The binder covers a surface of the plasmid stabilization protein from Methylococcaceae made of an exposed loop, a cluster of arginines and one face of a helix near the C-terminus. The binder itself is a 66-residue miniprotein with two helices, the second of which makes most of the contact.

Target sequence: MRQIDFTKSAEKSLRKLAESDQRIAKQIKIKLLALLQEPQPQESLNMVGNPEYLRVRVGKYRIIYRFDDAMLYIVLIAKREIVYEEFARLMAR

Starting binder: MTKELIKLYKAQKKLIKKLLKIIYKLIKASKDKKEKKALFDSYGDAMDAYHDVAKALKEAEKEEAQ

Structure prediction before any mutation:
């Protein structure tokens, strides 16, 4: 089974959600556990321009991640309204 | 018929992926902040549409197998 790693941004986002909206934080944690077992579920989609990154949806939130044989890397957890622009900013550096 | 619906969903997924590529190119070419924000919003809409079609396809395939 893969191990999971978070960017500082993704870790902070999940910690804040656990404090302010425990229901969505639990749903995100359940999705992350599912991704550890199957990192490319049918509903995932590769990011255009950066195809090693994938995206899945949990309510109003999106999880952008990548993986290899050993690791699942959680890059961003954010609301749909900001996640794609934020990801574009990360990839442009 | 369920088989016809499966074919339509598969075609929709392909079309949405093409749309995503077009929107992405427009985002990269855009020099206007307001336009870029609208394009990211459209990109997000298309990503959500892909997810919904993929989910519907999975359910239609499950029903066809029953």
């Amino acid at each position: 089974m893969r191990q999971i790693d978070f960017t500082k941004s993704a870790e902070k986002s999940l910690r804040k959600l656990a404090e302010s909206d425990q229901r969505i934080a639990k749903q995100i944690k359940i999705k992350l556990l599912a991704l550890l077992q199957e990192p490319q579920p049918q509903e995932s989609l590769n990011m255009v321009g950066n195809p090693e990154y994938l995206r899945v949806r949990v309510g109003k939130y999106r999880i952008i991640y990548r993986f290899d044989d050993a690791m699942l890397y959680i890059v961003l957890i954010a609301k749909r309204e900001i996640v794609y622009e934020e990801f574009a900013r990360l990839m442009a550096r | 018929m369920t088989k016809e619906l499966i074919k339509l969903y598969k075609a929709q997924k392909k079309l949405i992926k093409k749309l995503l590529k077009i929107i992405y190119k427009l985002i990269k070419a855009s020099k206007d902040k307001k336009e870029k924000k609208a394009l990211f919003d459209s990109y997000g809409d298309a990503m959500d549409a892909y997810h919904d079609v993929a989910k519907a396809l999975k359910e239609a395939e499950k029903e066809e197998a029953q």

At the outset, the binder's Phe40 rests on the target helix, while its Tyr24, Tyr43, Met47, Tyr50 and Lys58 line the loop running from target Gln42 to Gly49. Binder Asp41, Asp45, Asp48, His51 and Asp52 face the arginines.

All structures and binding effects here are computed predictions, and none is a laboratory measurement. Each mutant carries swaps in the binder and is compared with the parent sequence, meaning the best design so far.

## Asp48→Ile/Tyr50→Ile

Predicted binding is reduced by Asp48→Ile/Tyr50→Ile, so the starting design remains the parent sequence. On the second helix, Asp48 forms salt bridges with target Arg55, Arg62 and Arg80, and Tyr50 lies against target Leu45. The mutant cannot be placed reliably on the target. Isoleucine would leave those arginines without a shared countercharge, a likely cost, though either swap could contribute.

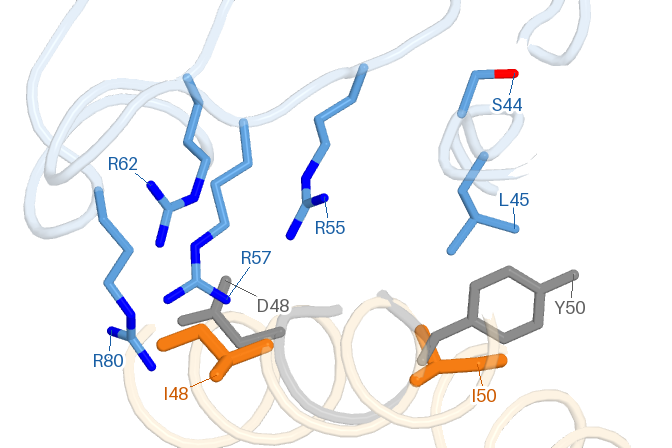
Asp48→Ile/Tyr50→Ile laid onto the parent's pose, with old side chains gray, new ones orange, and target Leu45, Arg55, Arg57, Arg62 and Arg80 blue. Only one of the repeated predictions is pictured each time, with dashes for its possible hydrogen bonds; the text follows the consensus of the predictions, so the two can differ.

## His51→Glu

With His51→Glu, computed binding goes up, and the swap is kept. The histidine, also on the second helix, sits against target Glu43 and Arg57. Glutamate preserves those contacts and adds salt bridges to target Arg55 and Arg57. A negative charge seems to suit this spot well enough to outweigh a new close approach between binder Lys55 and target Arg57, both positive.

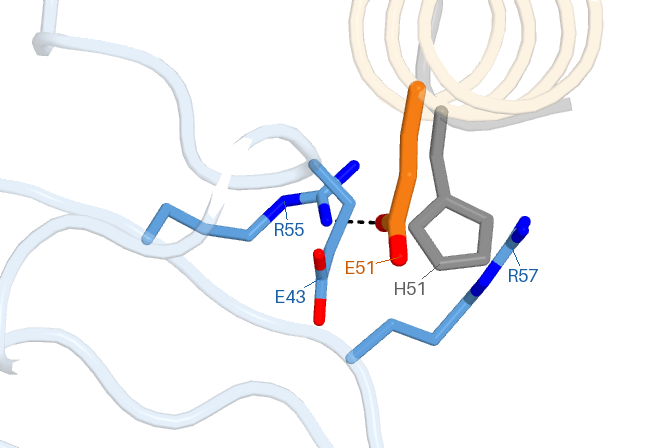
His51→Glu beside target Glu43, Arg55 and Arg57.

## Lys17→Ile/Phe40→Arg

Lys17→Ile/Phe40→Arg brings a large predicted loss and is dropped. In the parent sequence, Lys17 reaches from the first helix to target Leu45, and Phe40 covers target Tyr84, Glu85 and Ala88. No dependable model of the mutant complex emerges. Replacing a nonpolar ring with a charged side chain plausibly spoils the fit against the target helix, but that effect cannot be separated from the change at 17.

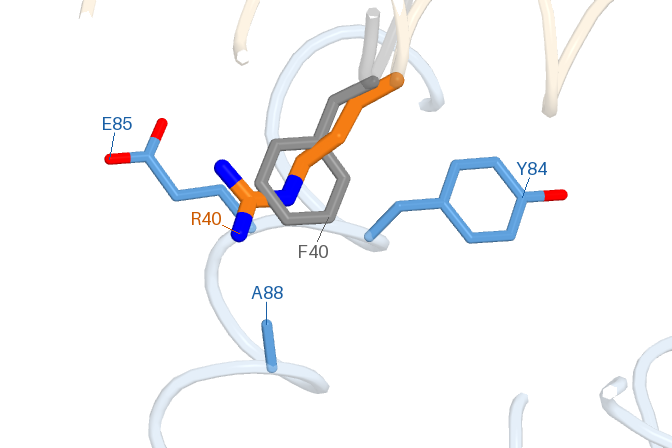
Phe40→Arg with target Tyr84, Glu85 and Ala88.

## Tyr50→Glu/Lys58→Arg

The Tyr50→Glu/Lys58→Arg mutant is expected to be a stronger binder and becomes the parent sequence. Glu50 leans on target Leu45 as the tyrosine does. Toward the end of the second helix, Arg58 retains the lysine's contact with target Gln42 and adds a hydrogen bond to its backbone.

Elsewhere, binder Tyr43 picks up target Met47, and binder Lys55 no longer crowds target Arg57. Arginine's broad hydrogen-bonding tip may help, although the gain belongs to the pair of swaps.

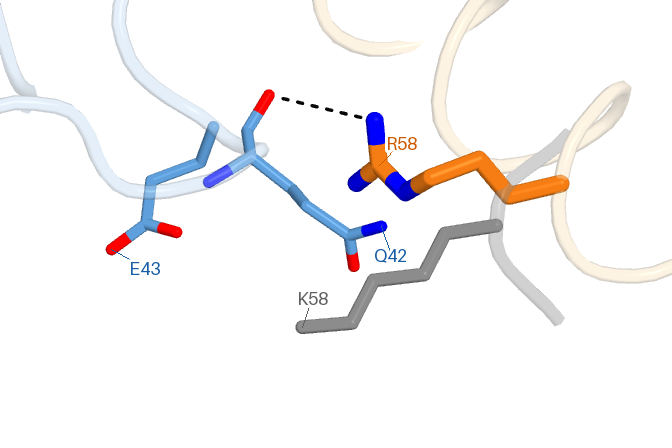
Lys58→Arg next to target Gln42 and Glu43.

## Glu51→Ile

Computed binding goes down sharply with Glu51→Ile, so glutamate stays. Isoleucine cannot replace its salt bridges to target Arg55 and Arg57, and the mutant's position on the target is too uncertain to describe. As a lone swap, it points directly to the importance of position 51, probably through charge pairing.

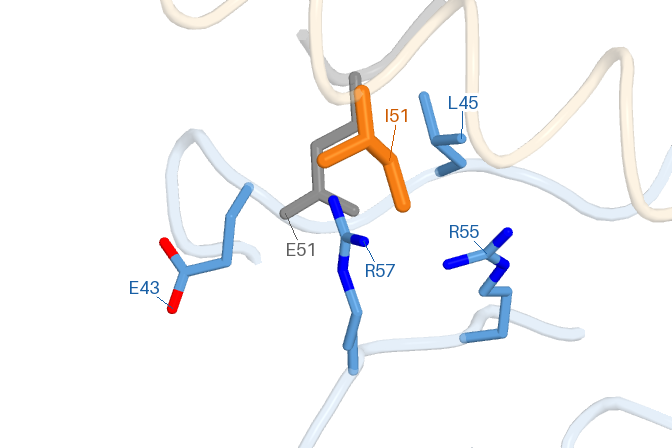
Glu51→Ile among target Glu43, Leu45, Arg55 and Arg57.

## Phe40→Tyr/Met47→Ser

Phe40→Tyr/Met47→Ser greatly reduces predicted binding, and neither swap is kept. Tyr40 still meets target Tyr84 and Glu85 but loses the phenylalanine's contact with Ala88. Binder Met47 spans target Leu45, Arg55 and Tyr84, whereas the short serine only hydrogen-bonds to Arg55.

Binder Arg58 also loses its hydrogen bond to the target backbone. The likely reading is that the new polar contacts do not repay the missing nonpolar packing.

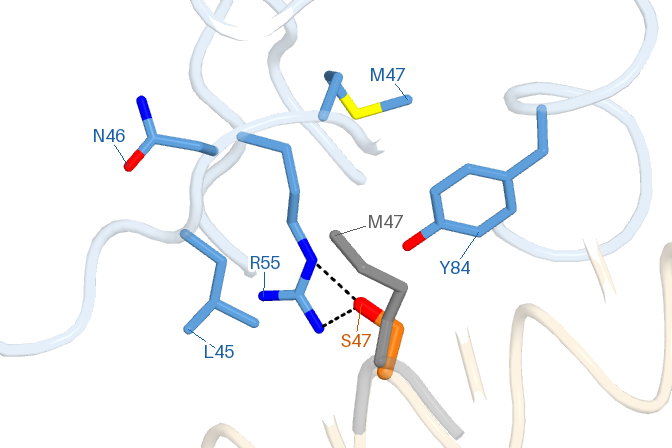
Binder Met47→Ser with target Leu45, Asn46, Met47, Arg55 and Tyr84.

## Asp48→Glu/Arg58→Lys

Asp48→Glu/Arg58→Lys gives a large predicted loss, leaving the parent sequence in place. Asp48 by now pairs with target Arg55, Arg57, Arg62 and Arg80, and the longer glutamate holds all but Arg80. Lys58 touches target Gln42 without the backbone hydrogen bond. Both swaps preserve charge, which suggests that side-chain length and shape matter at one or both sites.

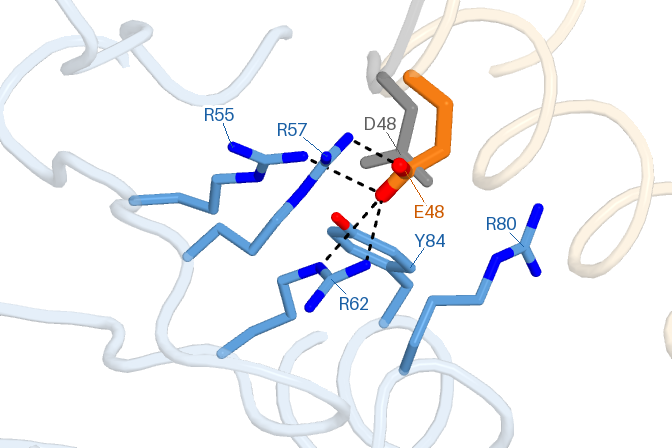
Asp48→Glu amid target Arg55, Arg57, Arg62, Arg80 and Tyr84.

## Glu50→Tyr/Glu51→His

Restoring two starting residues with Glu50→Tyr/Glu51→His is expected to make a much weaker binder, so both glutamates remain. Position 50 contacts target Leu45 either way. His51 offers a hydrogen bond to target Arg57 in place of the salt bridges to Arg55 and Arg57, and binder Arg58 loses its bond to the target backbone. The missing charge at 51 is a probable cause, given the earlier single swaps there.

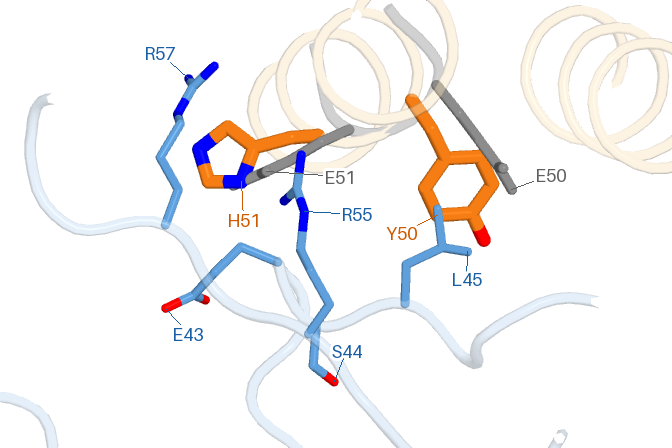
Glu50→Tyr/Glu51→His near target Glu43, Leu45, Arg55 and Arg57.

## Glu51→Asp/Arg58→Lys

For Glu51→Asp/Arg58→Lys, computed binding falls steeply, and the mutant is set aside. Aspartate keeps the salt bridge to target Arg55 but, being one carbon shorter, no longer reaches Arg57 or Glu43. Lys58 again lacks the hydrogen bond to target Gln42, and binder Tyr43 and Met47 lose packing on the target loop. Reach may matter alongside charge at 51, though the second swap clouds the comparison.

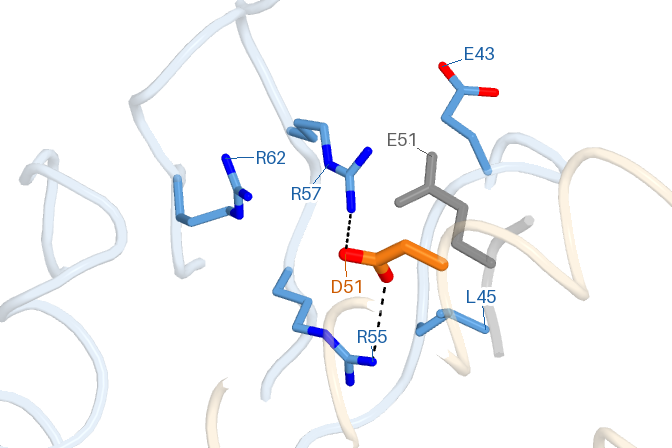
Glu51→Asp with target Glu43, Leu45, Arg55, Arg57 and Arg62.

## Glu50→Gly

Glu50→Gly reduces predicted binding and is not carried forward. Without a side chain, position 50 only grazes target Leu45. The contact between binder Tyr43 and target Met47 disappears too, as does the hydrogen bond from binder Arg58. Glutamate's carbon stem probably supplies useful packing, and the flexible glycine may also loosen the helix.

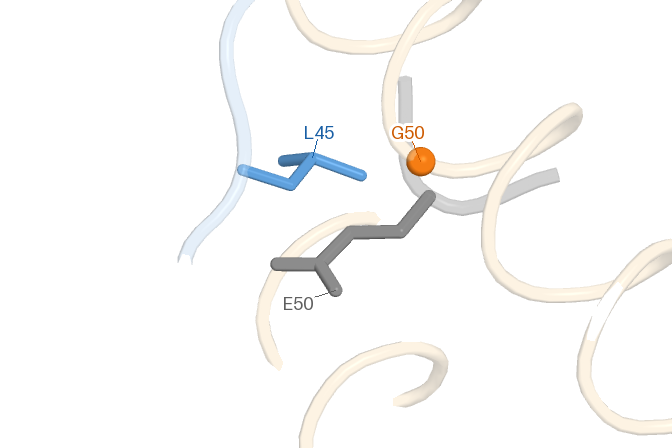
Glu50→Gly opposite target Leu45.

## Lys21→Val/Tyr24→His

Predicted binding is improved by Lys21→Val/Tyr24→His, and both swaps join the parent sequence. These positions lie on the first helix, at the edge of the interface. Lysine and valine alike only brush target Val48, while His24 keeps the tyrosine's contact with Val48 and gives up target Gly49. The contacts do not explain this gain.

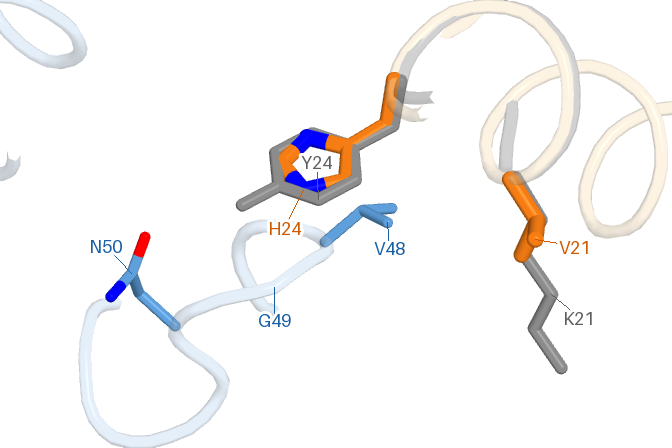
Lys21→Val/Tyr24→His beside target Val48, Gly49 and Asn50.

## His24→Tyr/Asp48→Tyr

A large predicted loss follows His24→Tyr/Asp48→Tyr, and the parent sequence stands. Position 24 trades target Val48 for Gly49 and a hydrogen bond to Asn50. Tyr48 lies against target Arg80 and hydrogen-bonds to the backbone of Arg80 and Glu81, but the aspartate's whole salt-bridge network is gone. A neutral ring appears to be a poor substitute for a compact acid among these arginines, although the reversal at 24 may share the blame.

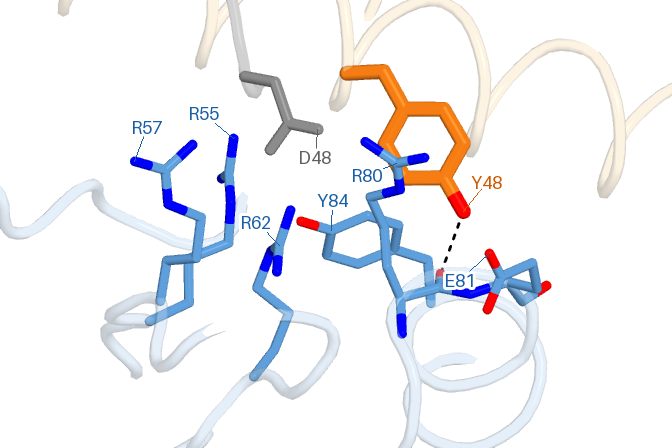
Asp48→Tyr with target Arg55, Arg57, Arg62, Arg80, Glu81 and Tyr84.

## Asp45→Glu/Asp52→Gly

The Asp45→Glu/Asp52→Gly mutant is expected to bind far more weakly and is discarded. The two aspartates flank Asp48 on the binder helix, with Asp45 pairing with target Arg80 and Asp52 with target Arg57. Glu45 hardly reaches its partner, and Gly52 makes no lasting contact. Binder Tyr43 also lets go of the target loop. Together, the swaps seem to undo the charge pairing at both edges of the arginine cluster.

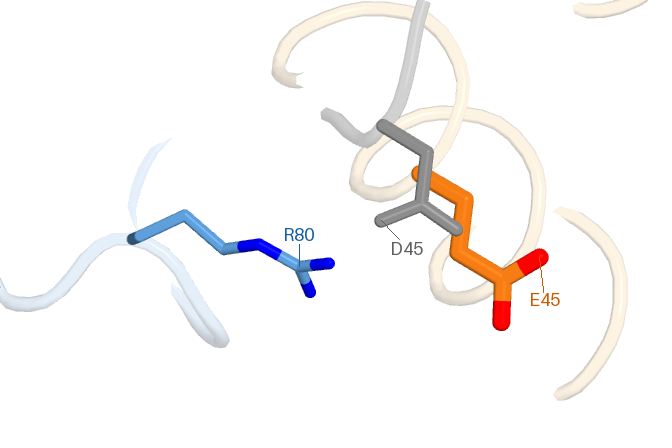
Asp45→Glu alongside target Arg80.

## Gly44→Lys

With Gly44→Lys, computed binding goes down by a wide margin, so glycine is retained. Gly44, on the second helix, makes only glancing contact with target Arg80 and Tyr84. Lysine reaches target Glu81 but puts its positive charge close to Arg80, and binder Tyr43 loses its packing and hydrogen bond at target Val48. Repulsion, added bulk or both could be responsible: a residue that makes little contact is not necessarily free to change.

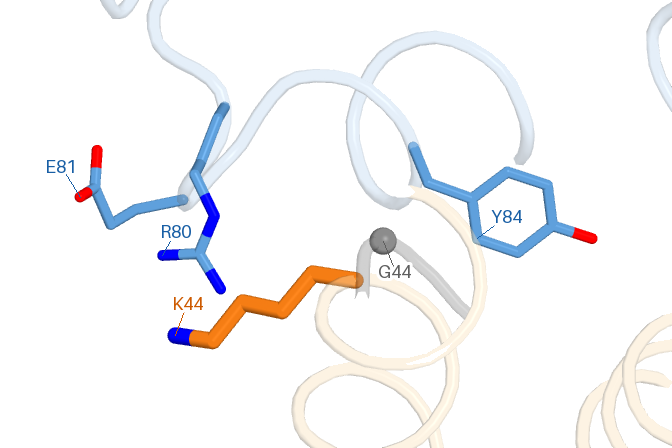
Gly44→Lys near target Arg80, Glu81 and Tyr84.

## Glu51→Phe/Arg58→Lys

Glu51→Phe/Arg58→Lys strongly reduces predicted binding and goes no further. The mutant has no trustworthy modelled arrangement on the target, so its contacts are unknown. Phenylalanine cannot form Glu51's salt bridges to target Arg55 and Arg57, and lysine at 58 lacks the hydrogen bond to target Gln42 in earlier mutants. The result echoes that of isoleucine at 51.

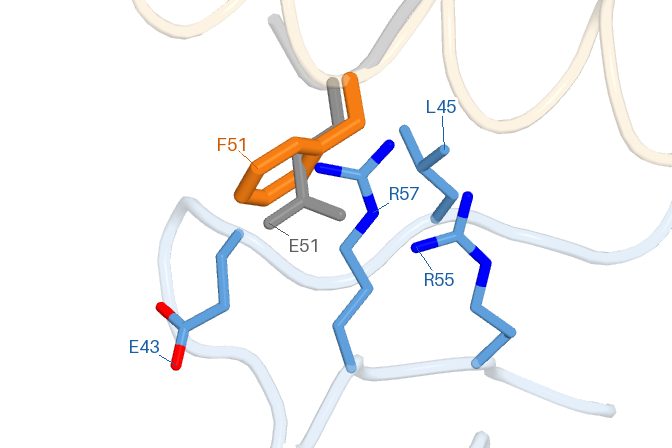
Glu51→Phe with target Glu43, Leu45, Arg55 and Arg57.

## Glu51→Asn

Glu51→Asn produces a large predicted loss and is rejected. Asparagine touches target Leu45 and Arg57 and hydrogen-bonds to Arg55, but has no charge for salt bridges. Binder Glu50 now pairs with target Arg55, while binder Tyr43 comes away from the target loop. Polarity alone is apparently insufficient at 51, even with a neighbouring acid stepping in.

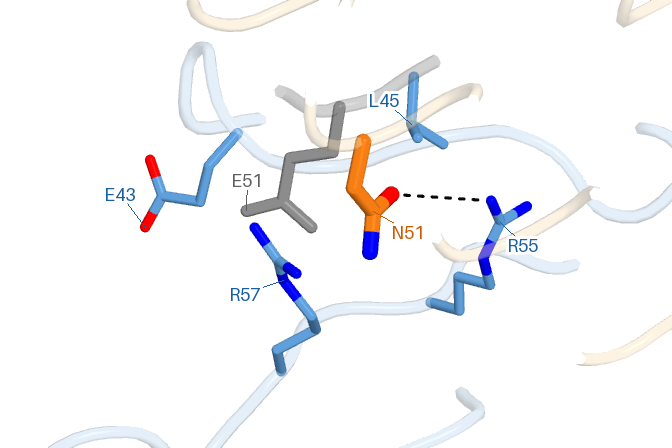
Glu51→Asn among target Glu43, Leu45, Arg55 and Arg57.

## Phe40→Val/Arg58→Tyr

Computed binding drops heavily with Phe40→Val/Arg58→Tyr, and the parent sequence is kept. Valine touches target Tyr84 and Glu85 but misses Ala88, which phenylalanine reaches. Tyr58 rests on target Gln42 without arginine's hydrogen bond to the backbone. Each swap removes an interaction at its own end of the interface, and both may contribute.

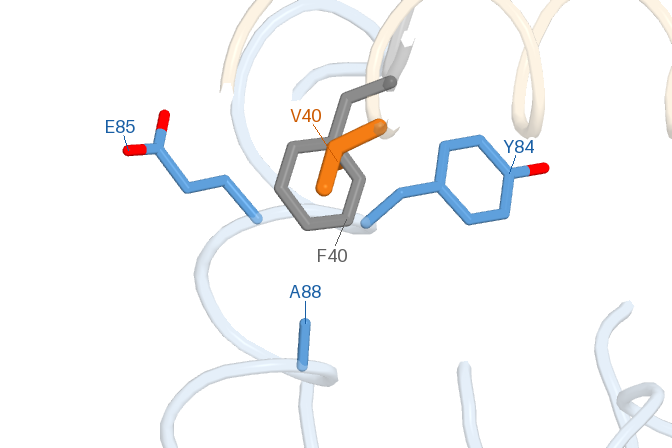
Phe40→Val against target Tyr84, Glu85 and Ala88.

## The best design and what the target wants

The best design carries Lys21→Val/Tyr24→His/Tyr50→Glu/His51→Glu/Lys58→Arg. It has a confidently modelled interface and is expected to be a much stronger binder than the starting design.

Final binder: MTKELIKLYKAQKKLIKKLLVIIHKLIKASKDKKEKKALFDSYGDAMDAEEDVAKALREAEKEEAQ

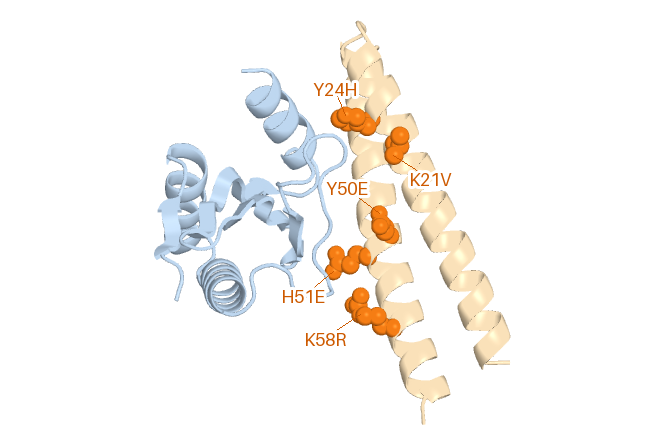
The whole final complex, with the target pale blue, the binder pale orange and the side chains that differ from the start as orange spheres.

Above all, the predictions favor an acidic helix face opposite target Arg55, Arg57, Arg62 and Arg80. The clearest case is binder position 51, where glutamate beats histidine, isoleucine and asparagine in single swaps. Aspartates at 45, 48 and 52 complete the network, though the evidence for them comes from paired swaps.

Around those charges, the predictions favor nonpolar packing: binder Phe40 on the target helix, Met47 between target Leu45 and Tyr84, and a side chain at 50 long enough to rest on Leu45. Binder Tyr43 and Arg58 add hydrogen bonds to the backbone of the target loop, although the former is never swapped and the latter never alone. On the first helix, Val21 and His24 are favored as a pair, for reasons that remain unclear.

The changes to avoid, by these predictions, are neutral or hydrophobic replacements for the acids facing the arginines, a bulky positive residue at 44, and trimming the side chains that pack against the target. Even exchanges between aspartate and glutamate call for care, since every mutant containing one loses a salt bridge at that position and is predicted to bind far more weakly.